# A nanobody against a DUF1871 protein, variant by variant

The target is a DUF1871 domain-containing protein from Bacteroidota.

Target sequence, possibly one domain of the protein: MTFSEKKIYDAIDLILWEDWDPIGINDNENIRDEYQGYTPLIFRLKMQGADEVKISKYLFELAWENMGMTSDMEHCRFVAHKIFEI

Starting nanobody, numbered sequentially rather than by an antibody scheme: EVQLVESGGRLVRTGGSLRLSCAASGFTVNDYRMGWFRQAPGKEREVVAAIFRGTSRTWHADFVKGRFTISRDNAKNTVYLQMNSLKPEDTAVYYCAALGMDSKGTLYNYWGQGTQVTVSS

Folding the sequences together gives this model.
């Protein structure tokens, strides 16, 4: 992983914690690692040139399929926009 | 072989209490995020509560906050849902699940078969 790629990776990692947070737990630093397993998946999607629509759908599906959370699609679009702009 | 078996669901009156149990085999419940979910007829499945791996930290959905408590007994490899002040709208099939990602980045998604909770007026 290059230095530039690591910067993108770390930015995604922070966005998933700060902005995505589909469970609503980002006030608890003891479980900071809860979403970090998804960072590589989103990073790969970003590096493949995915647009905001694809990223937002993937975030929605991950929350539903892997956390059992029905999330707000408008929120997923907001998060996807931040990831896209990195 | 991973297996999750729920038990404890039954008919209760409004205001009553139940404790649901989820006995796990084939993995250690403390190593994974464990959750309780419910699905009523004609409705989408919804998350009720979660307990996080390796900690005593829990999360509860707003619609059950103060009434339901998830807990874990590592010695019995079992997760519980204590349900108090039950209401008719709590009627659903309740599922125990292990959802998330292991340390190798592999997604895991294991569900029990569910236990029926019915709350009568």
């Amino acid at each position: 992983m290059t230095f530039s790629e690591k910067k993108i990776y770390d930015a995604i990692d922070l966005i998933l914690w700060e902005d995505w947070d589909p469970i609503g737990i980002n006030d608890n630093e003891n479980i900071r690692d809860e979403y970090q397993g998804y960072t590589p998946l989103i990073f790969r999607l970003k590096m493949q040139g995915a647009d905001e629509v694809k990223i937002s759908k993937y975030l929605f599906e991950l929350a539903w399929e892997n956390m059992g959370m029905t999330s707000d699609m408008e929120h997923c679009r907001f998060v996807a926009h931040k990831i896209f702009e990195i | 072989e991973v297996q999750l078996v729920e038990s404890g669901g039954r008919l209760v009156r409004t205001g009553g209490s139940l404790r649901l149990s989820c006995a796990a085999s084939g993995f250690t419940v403390n190593d994974y995020r464990m959750g309780w979910f419910r699905q009523a007829p004609g409705k989408e499945r919804e998350v009720v509560a979660a307990i996080f791996r390796g900690t005593s930290r829990t999360w509860h959905a707003d619609f059950v906050k103060g009434r339901f408590t998830i807990s874990r007994d590592n010695a019995k490899n079992t997760v519980y849902l204590q349900m108090n002040s039950l209401k008719p709208e709590d009627t659903a099939v309740y599922y125990c699940a292990a959802l998330g990602m292991d340390s190798k980045g592999t997604l895991y998604n294991y569900w029990g078969q569910g236990t029926q909770v019915t709350v009568s007026s």

Every structure and outcome described here comes from a model's prediction, and none from an experiment.

## 1. F52A

With F52A, in the binder's CDR2, predicted binding is weakened relative to the starting design. The replacement cuts an aromatic side chain down to a methyl group. Neither design has a reliably modelled position on the target, so contacts cannot explain the difference. The starting design remains the template, meaning the best design so far, on which the next variant is built.

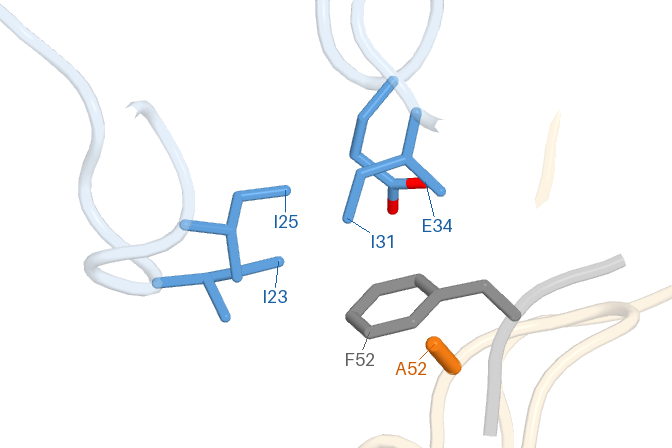
F52A beside target I23, I25, I31 and E34, with the old side chain in gray, the new one in orange and target residues in blue. These views use one predicted model apiece and draw its polar contacts as dashes; only those that persist from model to model count as bonds in the text.

## 2. M101V

Grafting M101V onto the template greatly improves its predicted grip on the target. With methionine at this CDR3 position, the binder's placement is uncertain. With valine it settles, and V101 rests against G37 and Y38 of a target helix. Glycine leaves the helix backbone exposed, and a short, branched side chain plausibly covers that surface while letting the loop approach closely. M101V is carried forward.

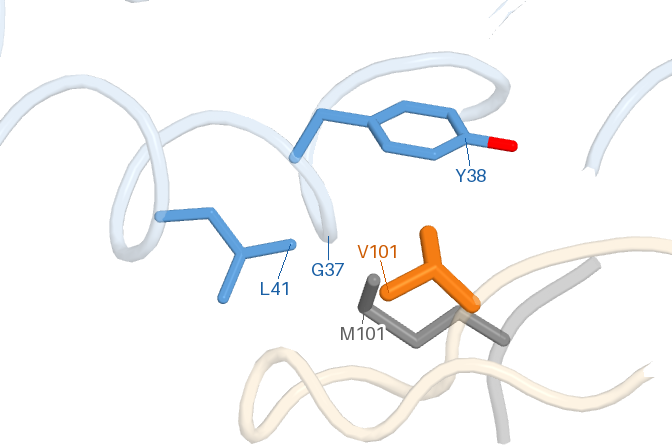
M101V with target G37, Y38 and L41.

## 3. K104G

Carrying K104G, the binder is expected to bind about as well as the template. The CDR3 lysine only grazes target P40, and so does the glycine. Since a long, charged side chain can go with so little effect, it probably contributes little to the interface. The template keeps K104.

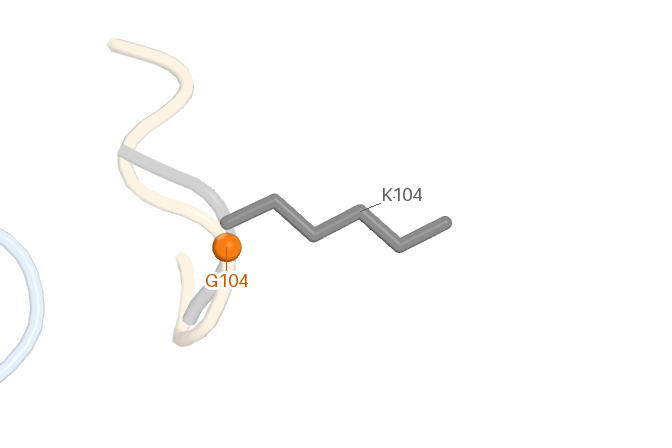
K104G, with no target residue near enough to be drawn.

## 4. V101Q

As a variant of the template, V101Q is predicted to be a far weaker binder. Where valine sits against target G37 and Y38, glutamine merely brushes D33, E34 and G37. Elsewhere, binder R53 loses its hydrogen bond to the target's D33 backbone, while binder L99 and L107 come away from target N66 and L41, respectively. The longer, polar side chain seems to fit poorly enough to shift the whole binder. V101 stays.

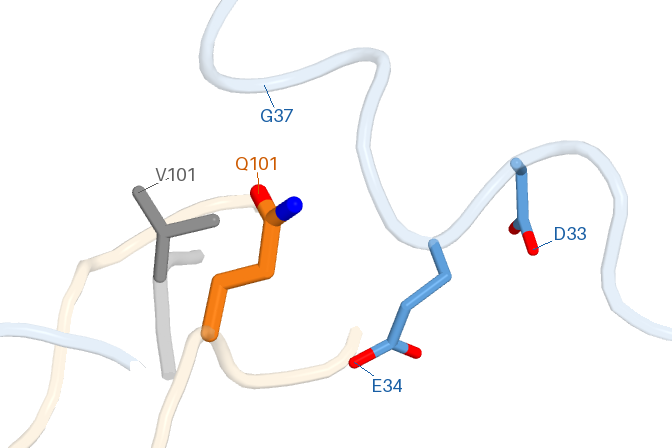
V101Q with target D33, E34 and G37, the old binder laid onto the new pose.

## 5. G100E

For G100E, the prediction is much weaker binding than the template's. This CDR3 glycine uses its backbone to hydrogen-bond with both the backbone and the side chain of target N66. With glutamate, no reliable arrangement of the complex emerges. Such a close backbone approach probably leaves little room for a side chain, particularly a charged one. G100 is kept.

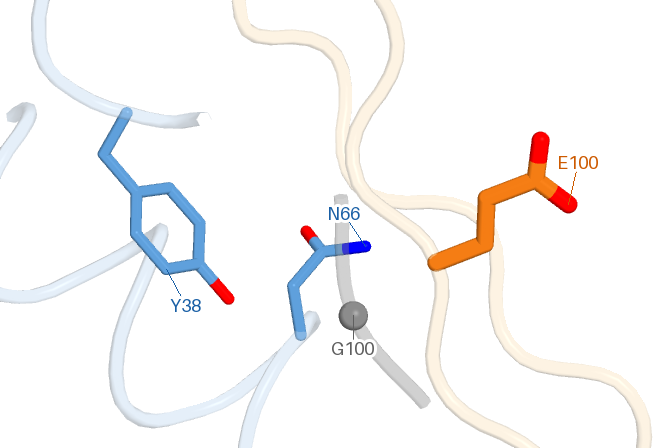
G100E with target Y38 and N66, the variant laid onto the earlier design's pose.

## 6. Y108E

Putting Y108E into the template greatly loosens its modelled hold on the target. Y108, in CDR3, hydrogen-bonds through its backbone to target N66, whereas the variant cannot be placed with confidence. Glutamate has the same backbone atoms, so that contact alone does not explain the loss. The ring may support the loop's shape, or the negative charge may be unwelcome here. The template keeps Y108.

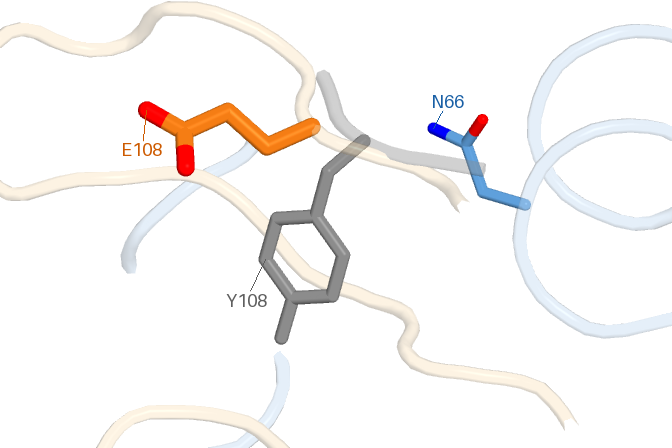
Y108E beside target N66.

## 7. R33N

With R33N, the nanobody is expected to bind far more weakly than the template. This CDR1 arginine lies against target I23 and M67, forms a salt bridge with E34 and donates a hydrogen bond to the N66 backbone. The asparagine variant has no dependable docking position. Asparagine can form hydrogen bonds, but it is neutral and probably too short to span these partners. R33 stays.

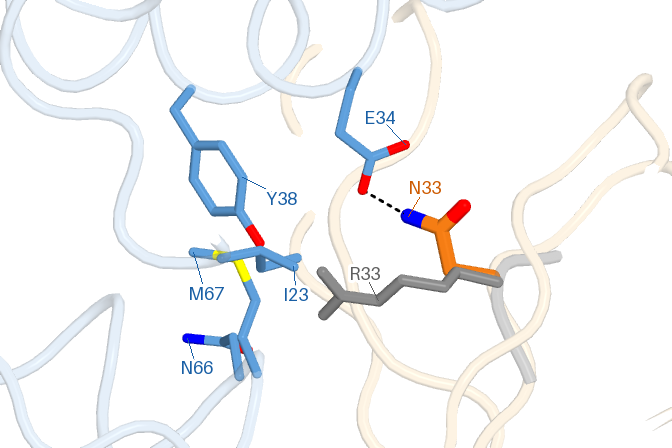
R33N with target I23, E34, Y38, N66 and M67.

## 8. R33I/F52V/R53K

The variant R33I/F52V/R53K is computed to be a much weaker binder than the template. Besides removing the CDR1 arginine, it alters CDR2, where F52 nestles among target I23, I25, I31 and E34, and R53 forms a salt bridge with E34 and a hydrogen bond to the D33 backbone.

The variant's placement is too uncertain to assign new contacts. Lost charge at 33, less hydrophobic bulk at 52 and poorer hydrogen bonding at 53 could all contribute, but their effects cannot be separated. None of these replacements is kept.

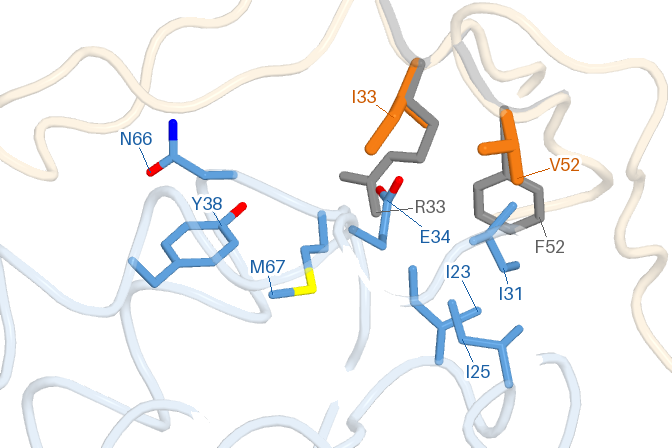
R33I and F52V with target I23, I25, I31, E34, Y38, N66 and M67, the variant laid onto the earlier design's pose.

## 9. L99F

With L99F, predicted binding is weakened relative to the template. Both leucine and phenylalanine at this CDR3 position lean on target N66, but in the variant the neighboring binder G100 loses its backbone-to-backbone hydrogen bond with N66. In this template, the bulkier ring may nudge the loop out of line without offering anything in return. L99 remains.

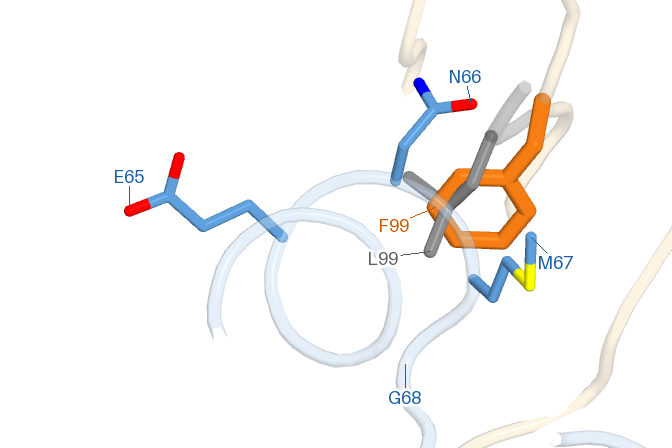
L99F with target E65, N66, M67 and G68.

## 10. N109D

Grafting N109D onto the template sharply loosens its predicted grip. N109, in CDR3, hydrogen-bonds to the backbone of target E65, and the aspartate variant finds no well-defined position. The two side chains are nearly the same shape, but aspartate lacks the amide donor and would bring a negative charge near a glutamate. Either could account for the loss. N109 is retained.

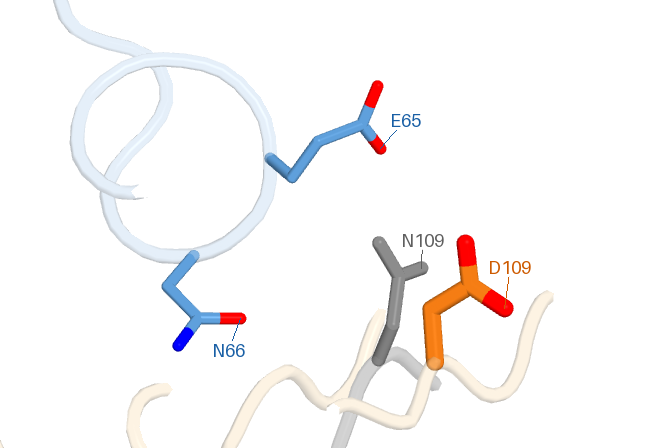
N109D beside target E65 and N66.

## 11. R33V

Carrying R33V, the binder is predicted to be far weaker than the template. Arginine's contacts with target I23, E34, N66 and M67 give way to an uncertain complex. A small hydrophobic residue thus fares poorly, as the polar asparagine does, suggesting that this site needs reach and positive charge together. The template is unchanged.

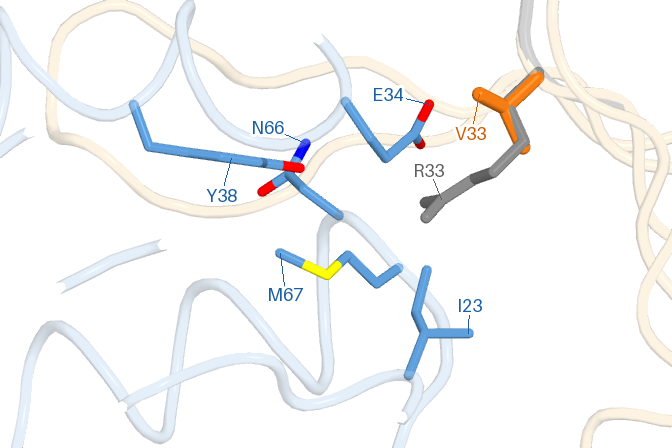
R33V with target I23, E34, Y38, N66 and M67, the variant laid onto the earlier design's pose.

## 12. V101I

As a variant of the template, V101I is a far weaker binder in the prediction. Isoleucine keeps valine's contacts with target G37 and Y38 and also reaches L41, but binder L107 loses its own contact with L41. The extra carbon may crowd L107 aside. Methionine, glutamine and isoleucine are all larger than valine and all fare much worse, which points to a tight size limit. V101 stays.

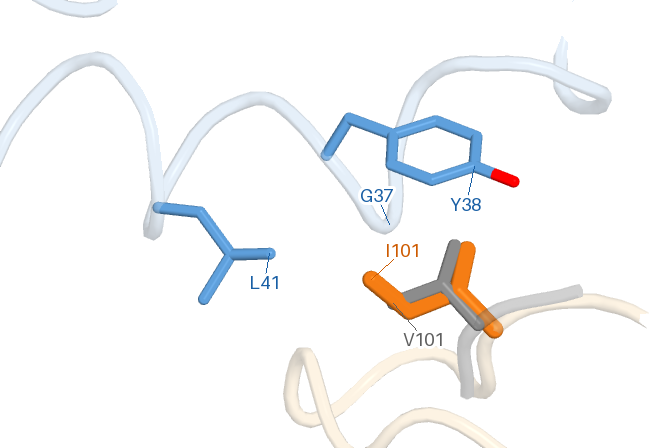
V101I with target G37, Y38 and L41.

## 13. W59M

For W59M, the prediction is improved binding relative to the template. The CDR2 tryptophan touches target I23 and M69 and hydrogen-bonds to the I23 backbone, while methionine keeps only the packing against I23. These contacts do not explain the gain, though a slimmer, flexible side chain may settle more easily against the target's loops. W59M joins M101V in the template.

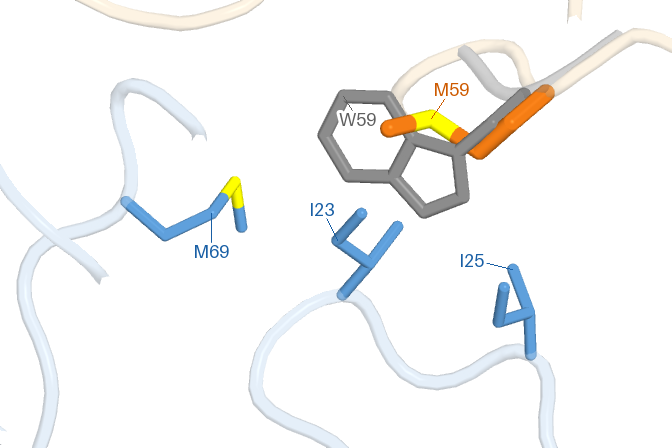
W59M with target I23, I25 and M69.

## 14. R57E

Adding R57E to the template leaves its predicted grip about the same. The CDR2 arginine lies against target loop residues N30 and I31. Glutamate preserves that packing and adds hydrogen bonds to N28 and N30. Such bonds may simply replace bonds to water, which would leave little net benefit. The template keeps R57.

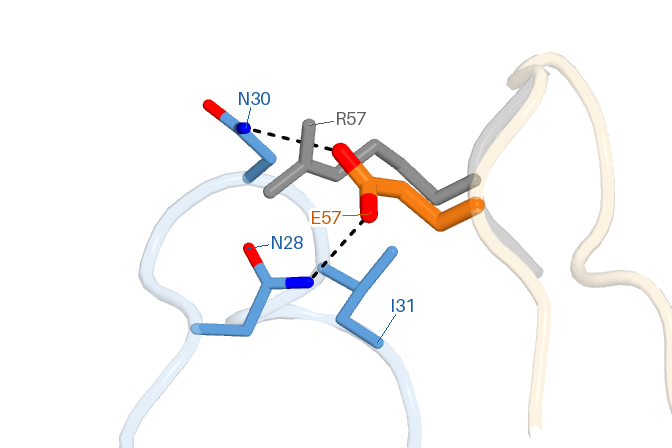
R57E with target N28, N30 and I31.

## 15. T55I/R57E/K104G

Carrying T55I/R57E/K104G, the nanobody is expected to bind more strongly than the template. In CDR2, T55 hardly reaches target I31, whereas isoleucine packs against it. E57 keeps arginine's contact with I31, gives up the one with N30 and hydrogen-bonds to N28. Binder position 104 still only skims target P40.

R57E and K104G each make little difference alone, so the hydrophobic contact from I55 is a plausible source of the gain. T55I is not tested alone, however, and the replacements may act together. All three enter the template.

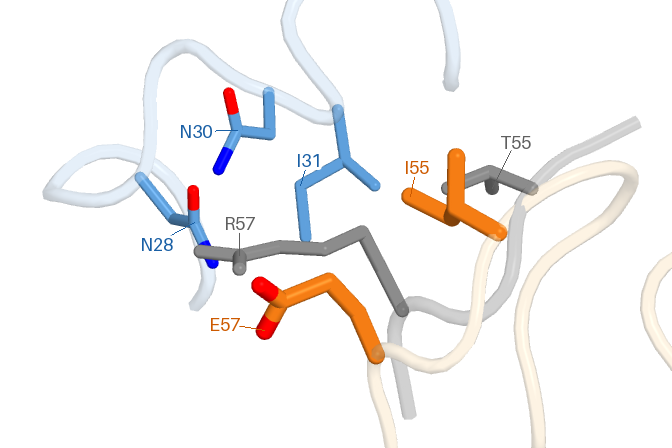
T55I and R57E with target N28, N30 and I31.

## 16. L99F

On the current template, L99F gives a binder predicted to be about equally effective. Either side chain rests on target N66 and M67. Binder G100 again loses its bond to the N66 backbone, but now binder R33 gains a hydrogen bond to target Y38 and binder M59 reaches target I25. These gains may offset the loss, which would explain the difference from variant 9. L99 is kept.

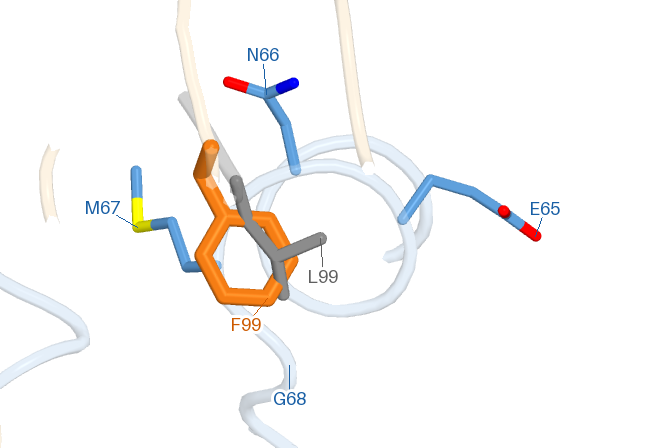
L99F beside target E65, N66, M67 and G68.

## 17. L99G

With L99G, computed binding is greatly weakened relative to the template. Leucine covers target N66 and M67, while the glycine variant has no trustworthy placement. Removing the side chain probably both sacrifices that packing and makes CDR3 too flexible, since the next residue is also glycine. L99 stays.

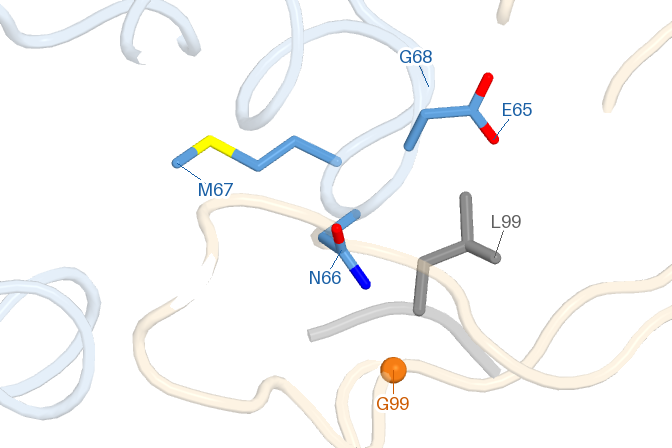
L99G with target E65, N66, M67 and G68, the variant laid onto the earlier design's pose.

## The resulting design

The best design overall is variant 15, which carries T55I/R57E/W59M/M101V/K104G relative to the start. It is predicted to bind far better than the starting nanobody, and its interface is modelled with confidence.

Its sequence: EVQLVESGGRLVRTGGSLRLSCAASGFTVNDYRMGWFRQAPGKEREVVAAIFRGISETMHADFVKGRFTISRDNAKNTVYLQMNSLKPEDTAVYYCAALGVDSGGTLYNYWGQGTQVTVSS

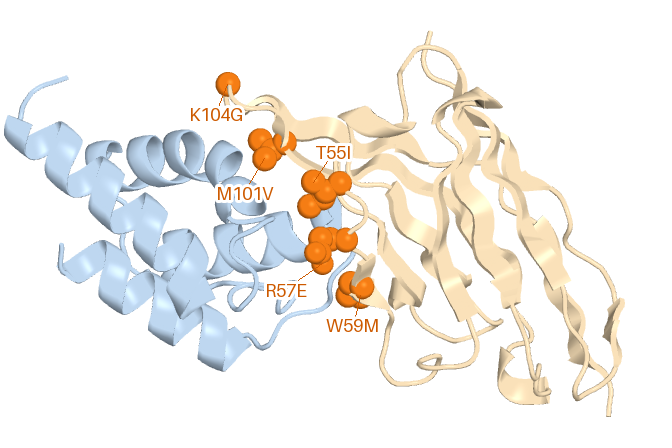
The whole final complex, with the target in pale blue, the binder in pale orange and the side chains that differ from the start as orange spheres.

## What this target wants from a binder

In CDR3, the predictions favor a close fit: valine at 101 against target G37 and Y38, glycine at 100 for backbone pairing with N66, and leucine at 99 over N66 and M67. Binder L107 lies against target Y38, L41, L62 and N66, while tyrosine at 108 and asparagine at 109 hydrogen-bond to target N66 and E65, respectively.

In CDR1 and CDR2, they favor arginine at 33 to reach target E34, and hydrophobic side chains (F52, I55 and M59) over the patch formed by target I23, I25 and I31. Binder R53 pairs with target D33 and E34, although neither its contribution nor that of I55 is isolated. Framework residues F37, R45 and V47 meet target G68, W64 and M69, respectively, and are untested. Binder positions 57 and 104 tolerate the replacements tried.

The predictions argue against acidic residues at binder positions 100, 108 and 109, short neutral residues at 33, side chains larger than valine at 101, and stripping away the bulk at 52 or 99. Enlarging 99 to phenylalanine is at best neutral.